Redesigning a minibinder against a Streptomyces ANTAR domain-containing protein

Our target was an ANTAR domain-containing protein from Streptomyces.

The target sequence: MSPSSPDPHTQSPAVSVDELVAELERVRAENRQLRQALASHAVIDQAIGVLTVLGRISPDDGFTVLREISQHTNIKLSAVAEHVLKYAQGAALPDVLLEEVRSALTRHTGGDRPL

The starting binder: SLEEIYAMFYKEPRFSRNFYLGQIILLRALGVDVEEIHRALERAFEELERRGADERAKFRAALKIFFEFVERRLRELARAR

Folding the sequences together gives this model.
């Protein structure tokens, strides 16, 4: 009987170093894309948080409000979110966006009055 | 501190940590003392934990606290103008 066999998961490589490097770069590119998608989602979630407390709206309505603002202004959702975050930190909103933010919050506030 | 507040929300299942960060960013920009927020959250969470309340009750209490700080601060700013 042979004293031992190689681990069945240890294989003689048929893959060149160049092929391994190419695969590594593909995985790294995919990781960069995933991280950028997560960062974009982070901005949207932060803007929802801002609108929720600024407008005293239900957290469940926050995405709907952000989407309505995007649709009515024809500005991309992520760009609206960036504007809202900068506004929360003291930057001005473009006039058209400011007016729609006020209007959307009024539509979704508990029905009594704008905040 | 911000790190301490952030840790209080580590296990919240409904909303990402970024949802809460957006609210804290707004409150800081309005001039609310972060330590005052932290103390208010600590008092509320300690009471809820003694009563055996779940994480959703903590979420609602935190949201109410944030609403109250924003409302108070906006009234202060309006009077100062």
């Amino acid at each position: 009987m042979s004293p031992s066999s190689p681990d069945p998961h240890t294989q003689s490589p048929a893959v060149s170093v160049d092929e391994l490097v190419a695969e590594l770069e593909r995985v790294r590119a995919e990781n960069r894309q995933l991280r950028q998608a997560l960062a974009s989602h982070a901005v949207i979630d932060q803007a929802i948080g801002v609108l929720t407390v600024l407008g005293r709206i239900s957290p469940d309505d926050g995405f709907t409000v952000l989407r309505e603002i995007s649709q009515h202004t024809n500005i991309k959702l992520s760009a609206v979110a960036e504007h809202v975050l900068k506004y929360a930190q003291g930057a001005a909103l473009p006039d058209v966006l400011l007016e729609e933010v006020r209007s959307a919050l009024t539509r979704h506030t508990g029905g009594d009055r704008p905040l | 501190s911000l790190e301490e507040i952030y840790a209080m929300f580590y296990k919240e299942p409904r909303f990402s940590r970024n949802f809460y960060l957006g609210q804290i960013i707004l409150l800081r920009a309005l001039g609310v003392d972060v330590e005052e927020i932290h103390r208010a959250l600590e008092r509320a969470f300690e009471e809820l934990e003694r009563r055996g309340a779940d994480e959703r009750a903590k979420f609602r209490a935190a949201l109410k606290i944030f609403f109250e700080f924003v409302e108070r601060r906006l009234r202060e700013l309006a009077r100062a103008r």

Every structure and outcome that follows is a model's prediction, untested at the bench.

The first step changed L to V at position 63, in the binder's fourth helix, where the leucine rested against the target's P59. The variant ranked far worse than the start, which remained the working design. It could not be placed reliably on the target. Valine is shorter and branches close to the backbone, so it may have packed poorly or unsettled the helix.

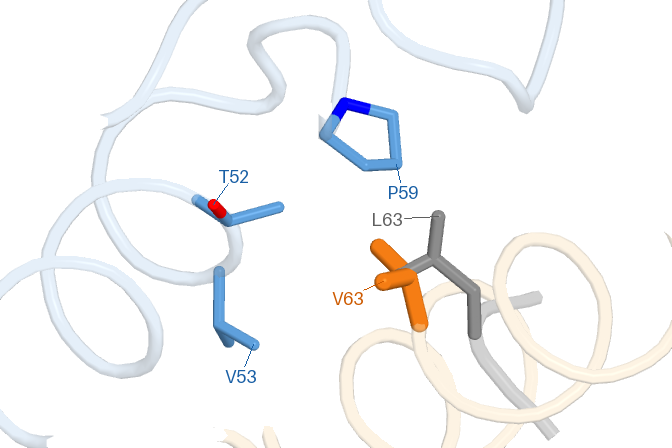
L to V at position 63 near target T52, V53 and P59, with the old side chain gray, the new one orange and target residues blue. In every panel, a dashed line is a polar contact in that particular model; only those that persist from model to model count as bonds in the text.

Next came A to G at position 29, in the binder's second helix, where the alanine touched the target's Q89. This was a predicted gain, and the mutation was kept. The glycine only grazed target A88. Farther along the helix, binder F15 and N18 picked up contact with target D45, while F15 left target P59 and binder S16 lost its hydrogen bond to D45. Removing the methyl group may have let the helix settle differently.

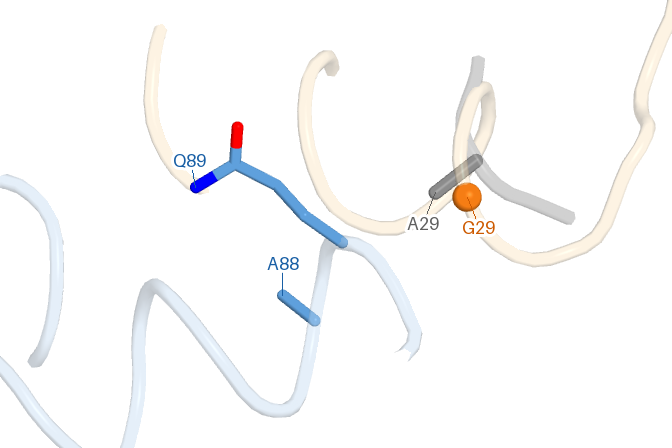
A to G at position 29, beside target A88 and Q89.

Step three changed L to F at both positions 21 and 26 of the second helix. L21 lay against target Q46, and L26 against target V50, L54 and A88. The pair ranked worse and was dropped. Both rings kept those partners, and F26 added target V53, so the contacts did not explain the loss. Crowding was possible, but neither mutation could be singled out.

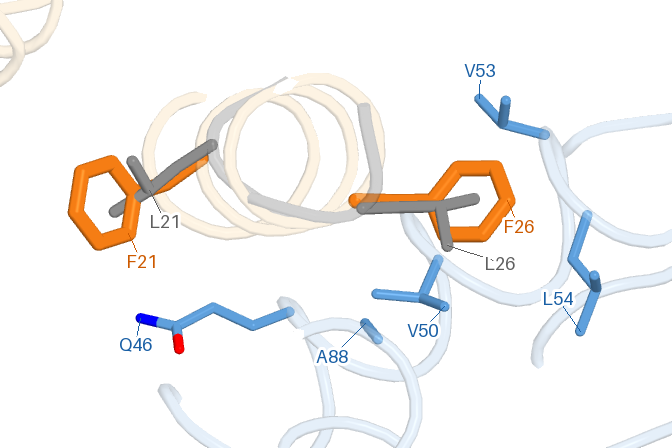
L to F at positions 21 and 26, with target Q46, V50, V53, L54 and A88.

In step four the mutation was V to Y at position 70, where the fourth helix met target V53. A large predicted loss followed, and the valine stayed. No dependable arrangement of the complex emerged. Perhaps the much larger tyrosine could not be accommodated among the side chains then surrounding it.

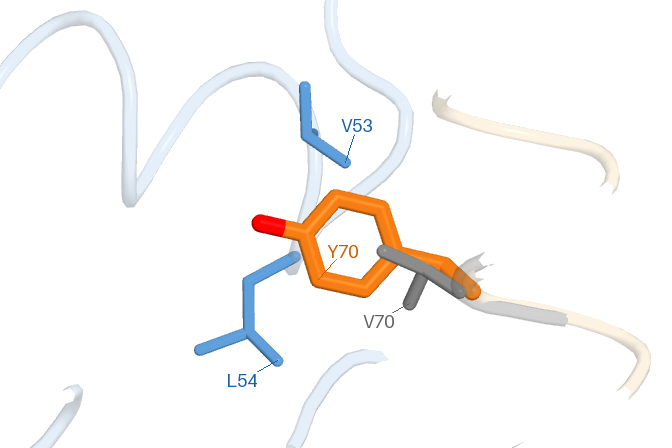
V to Y at position 70, laid onto the earlier design's pose near target V53 and L54.

Step five combined L to F at position 21 with Q to F at position 23. L21 touched target Q46, while Q23, also in the second helix, lay against target G49 and V53 and hydrogen-bonded to the backbone of G49. This variant ranked far worse and was set aside. Its position on the target was uncertain, and this step alone could not separate the effects of the two rings.

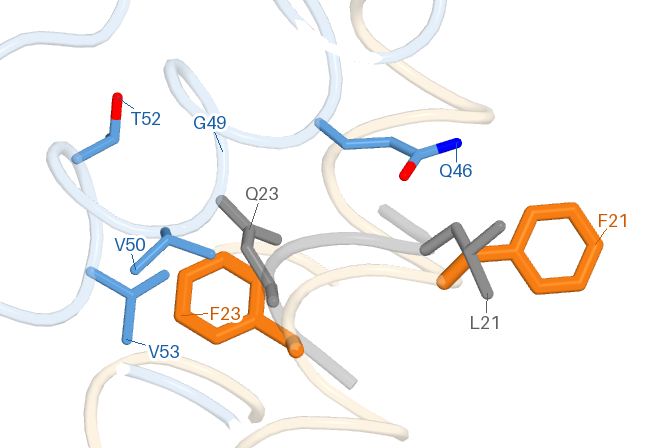
L to F at position 21 and Q to F at position 23, overlaid on the earlier pose with target Q46, G49 and V53.

Step six made only the change of Q to F at position 23, replacing that same neighbor of target G49 and V53. It too ranked far worse than the working design, again without a trustworthy placement. This mutation was therefore enough to cause a loss like the previous one. Glycine leaves the target's backbone exposed, and a rigid ring probably fitted that close approach less well than a flexible chain.

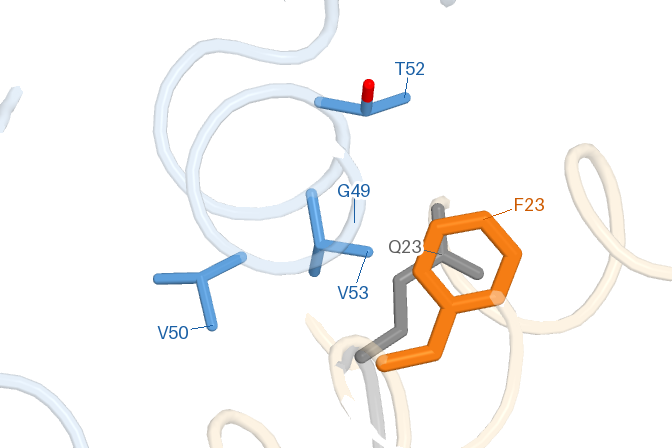
Q to F at position 23, facing target G49, V50, T52 and V53.

The seventh step was L to M at position 63, the binder leucine that touched target P59. The ranking hardly moved, so leucine was retained. Methionine only brushed target T52 and P59. Elsewhere, binder R14 formed a salt bridge with target D60, binder F15 and S16 recovered their starting contacts, and binder F15 and N18 left target D45. Set beside valine, this suggested that length or helix compatibility mattered here.

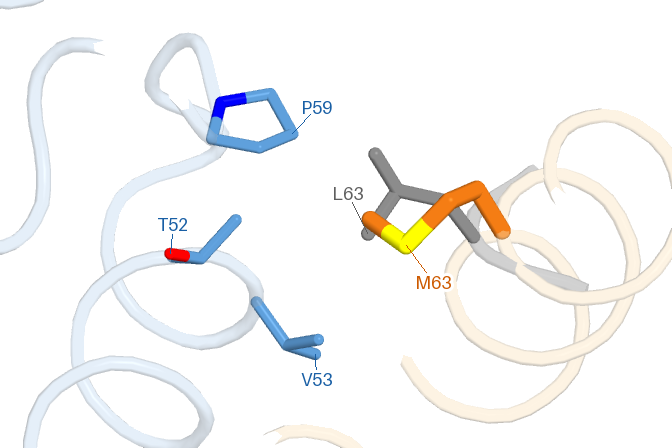
L to M at position 63, with target T52, V53 and P59.

Step eight paired N to L at position 18 with L to I at position 26, both in the second helix. N18 touched target A42, D45 and Q46 and hydrogen-bonded to Q46, while L26 sat against target V50, L54 and A88. The result was a large predicted loss, and neither was kept. The complex could not be modelled with confidence. Leucine cannot make the asparagine's hydrogen bond, and isoleucine branches differently from leucine, so either or both could have been responsible.

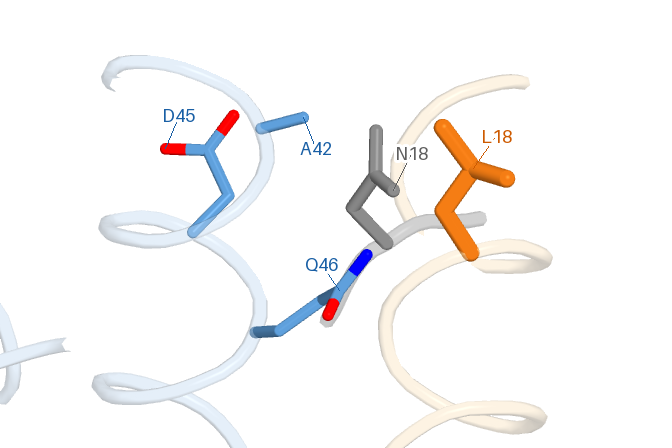
N to L at position 18, laid onto the earlier pose beside target A42, D45 and Q46.

Then came Q to M at position 23, replacing the glutamine that bonded to the backbone of target G49 and touched V53. The two designs ranked about level, and glutamine stayed. Methionine lay against target G49, T52 and V53, and binder L26 also reached V53. At target D45, binder S16 regained its hydrogen bond as F15 and N18 lost contact. Packing by a slender, flexible chain apparently made up for the missing backbone bond.

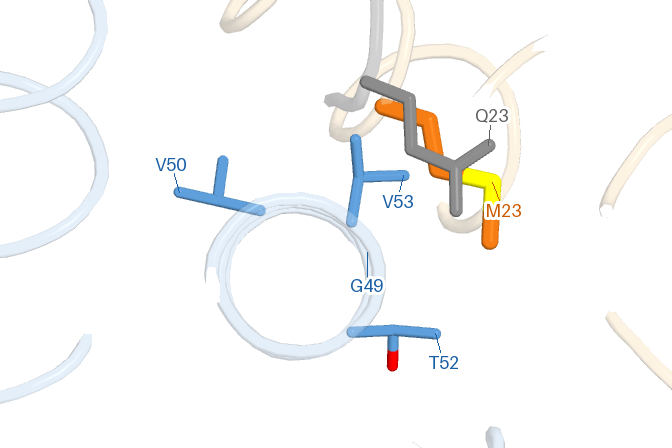
Q to M at position 23, among target G49, V50, T52 and V53.

Step ten changed F to M at position 59, a fourth-helix residue that leaned on the target's proline, P59. There was no clear predicted gain or loss, and the working design stood. Methionine made no lasting contact with the target, while binder L26 gained target V53 and binder F15 lost target D45. The ring's contact with the proline seemed to contribute little.

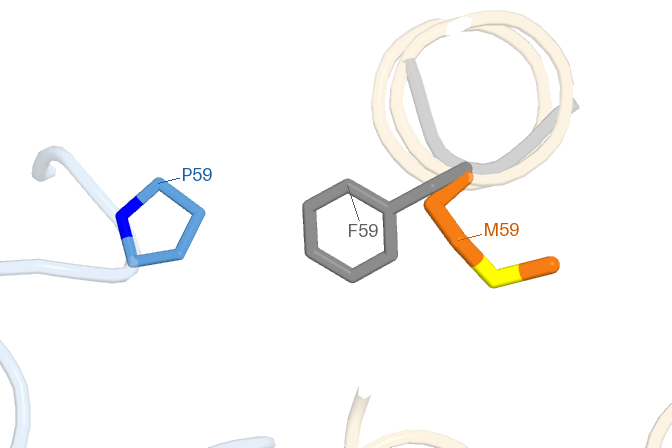
F to M at binder position 59, next to target P59.

Step eleven brought two mutations in the fourth helix, F to W at position 67 and E to K at position 71. F67 touched target T52, V53 and R56, and E71 formed a salt bridge with that arginine. Together they ranked worse and were discarded. Tryptophan kept only R56, and lysine found no steady partner. Binder N18 and L63 lost target D45 and P59 respectively, although binder L26 gained target V53. The reversed charge, the bulkier ring or both might have been at fault.

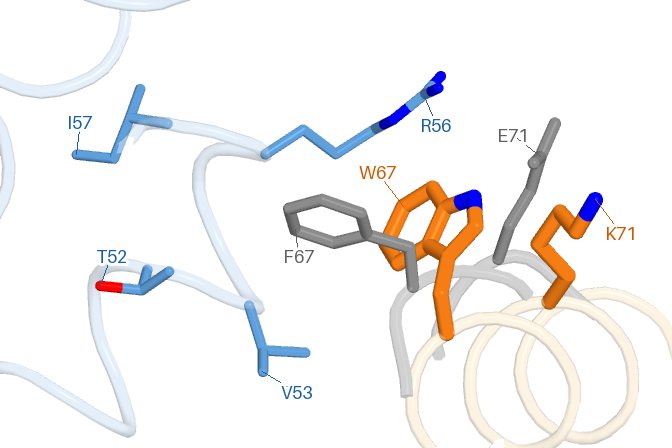
F to W at position 67 and E to K at position 71, with target T52, V53, R56 and I57.

Step twelve changed F to R at position 67, replacing the same ring beside target T52, V53 and R56. This ranked better and became the working design, with G29 carried along. Arginine still touched V53 and now hydrogen-bonded to the backbone of target T52 and I57, while binder L63 gained contact with T52. Its long stem probably preserved some nonpolar packing while its tip reached backbone carbonyls, to which phenylalanine has no hydrogen bond to offer.

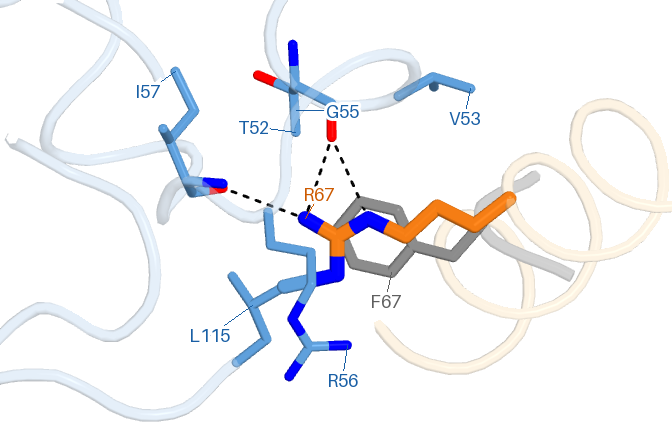
F to R at position 67, among target T52, V53, G55, R56, I57 and L115.

The thirteenth step was F to V at position 19, a second-helix ring that touched target I48, G49, T52 and P59. The ranking was essentially unchanged, and the mutation was not adopted. Valine kept only G49, and binder Q23 moved its hydrogen bond from the G49 backbone to target T52. Either the ring mattered less than its broad contact suggested, or that rearrangement compensated.

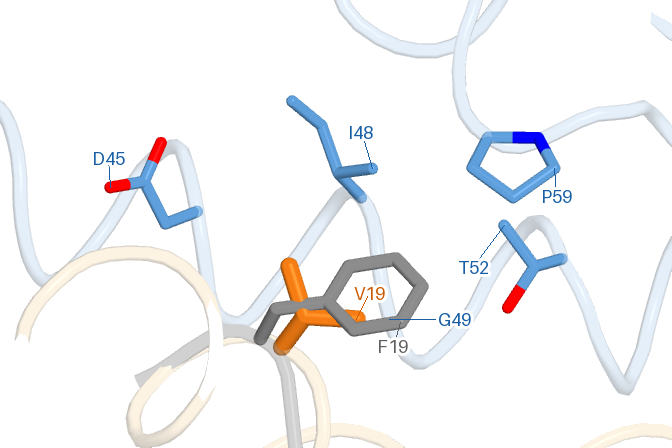
F to V at position 19, facing target D45, I48, G49, T52 and P59.

Step fourteen repeated L to V at position 63, now with binder R67 nearby and the leucine touching both target T52 and P59. Once more the predicted loss was large, and leucine stayed. Valine just skimmed T52. Since methionine had been tolerated with only faint contacts, lost target contact was probably not the whole story. A short, beta-branched residue may have supported the binder's own helix and packing poorly.

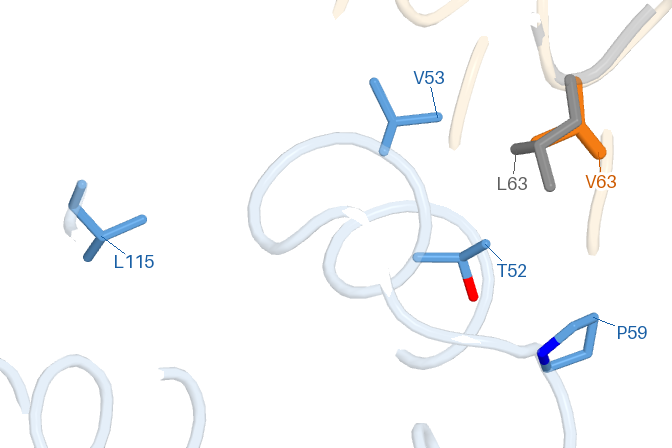
L to V at position 63, near target T52, V53, P59 and L115.

Step fifteen joined F to V at position 19 with V to Y at position 70. F19 lay against target I48, G49, T52 and P59, and V70 against target V53. The combination ranked better, and both mutations entered the working design. V19 touched target D45, Y70 covered target V53 and L54, and binder Q23 again switched its hydrogen bond to target T52.

Recall that V19 alone had been neutral, which pointed to the tyrosine's wider nonpolar contact as a help in this setting. Yet the same tyrosine had brought a large loss when the binder still had F19 and F67. Replacing one or both rings may have made room for it, though these steps did not show which.

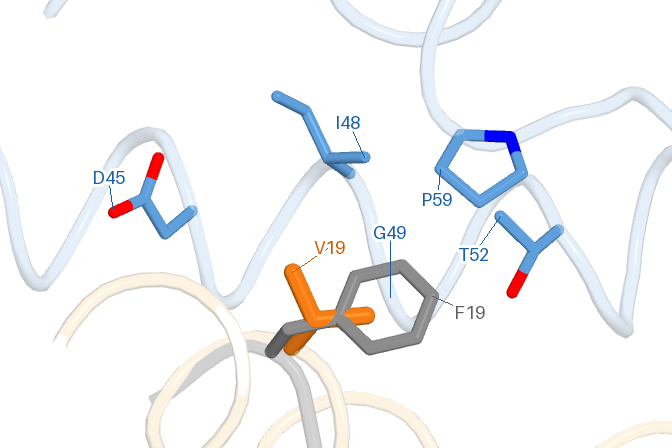
F to V at position 19, with target D45, I48, G49, T52 and P59 around it.

Step sixteen changed N to H at position 18, where asparagine touched target A42, D45 and Q46 and hydrogen-bonded to Q46. It ranked about the same, so asparagine remained. Histidine lost D45 but kept the other contacts, including the hydrogen bond. Another polar side chain able to pair with Q46 could apparently do the same job.

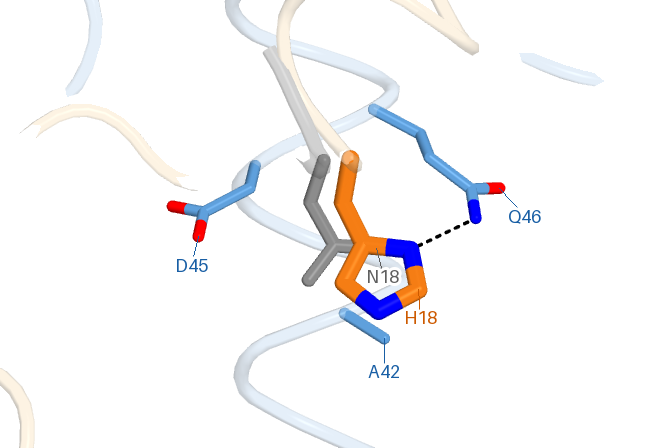
N to H at position 18, beside target A42, D45 and Q46.

Step seventeen combined G to S at position 22 with R to D at position 67. G22, in the second helix, lightly touched target Q46, G49 and V50. R67 bonded to the backbone of target T52 and I57, lay against the like-charged target R56, and by now formed a salt bridge with target D112. The variant ranked far worse and was not kept. No reliable placement was found. Aspartate is short, cannot donate those hydrogen bonds and might repel D112, while serine might crowd a tight spot, but their effects were not separated.

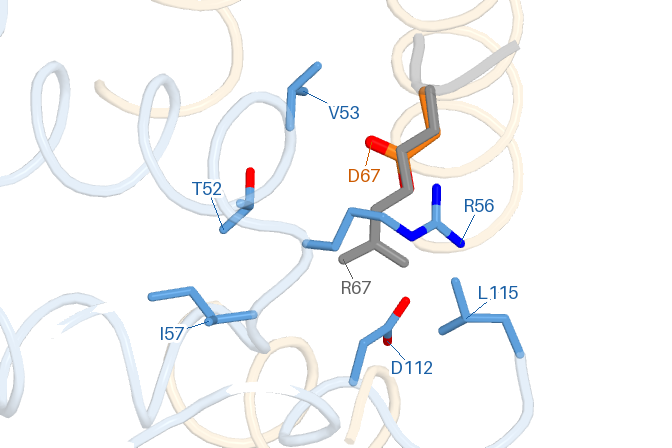
R to D at position 67, overlaid on the earlier pose with target T52, R56, I57 and D112.

The best design overall was the one from step fifteen, carrying V19, G29, R67 and Y70. It ranked far better than the start, and its interface was predicted with confidence.

Its sequence: SLEEIYAMFYKEPRFSRNVYLGQIILLRGLGVDVEEIHRALERAFEELERRGADERAKFRAALKIFREFYERRLRELARAR

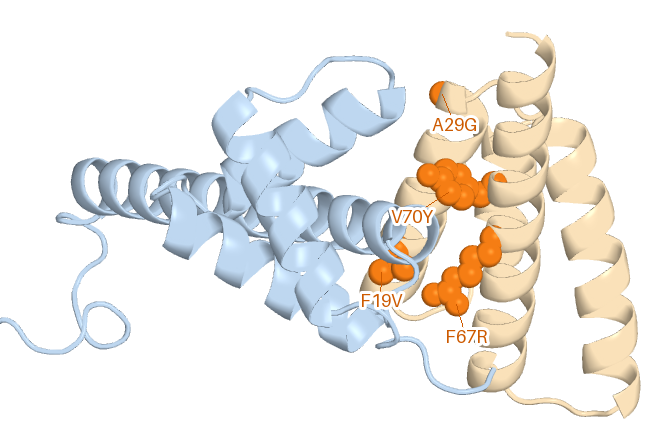
The whole final complex, with the target pale blue, the binder pale orange and side chains that differ from the start as orange spheres.

So what did this target want from a binder? The predictions favored two helices covering the nonpolar patch around target V50, V53 and L54, with polar contacts on either side. On the binder's second helix, that meant a hydrogen-bonding asparagine or histidine at 18, a flexible glutamine or methionine at 23, leucine retained at 26, and glycine at 29. Position 19 did not need a large ring.

On the fourth helix, they favored leucine or methionine at 63, and arginine at 67 to reach the target's backbone and D112. Tyrosine at 70 helped only in the design that also had V19 and R67. Binder E71 kept its salt bridge with target R56, though its value was never isolated.

The clearest things to avoid, by these predictions, were valine at 63 and phenylalanine at 23. The paired losses also argued, less firmly, against extra bulk at 21, 22 and 26, isoleucine at 26, leucine at 18, tryptophan or aspartate at 67, and lysine at 71.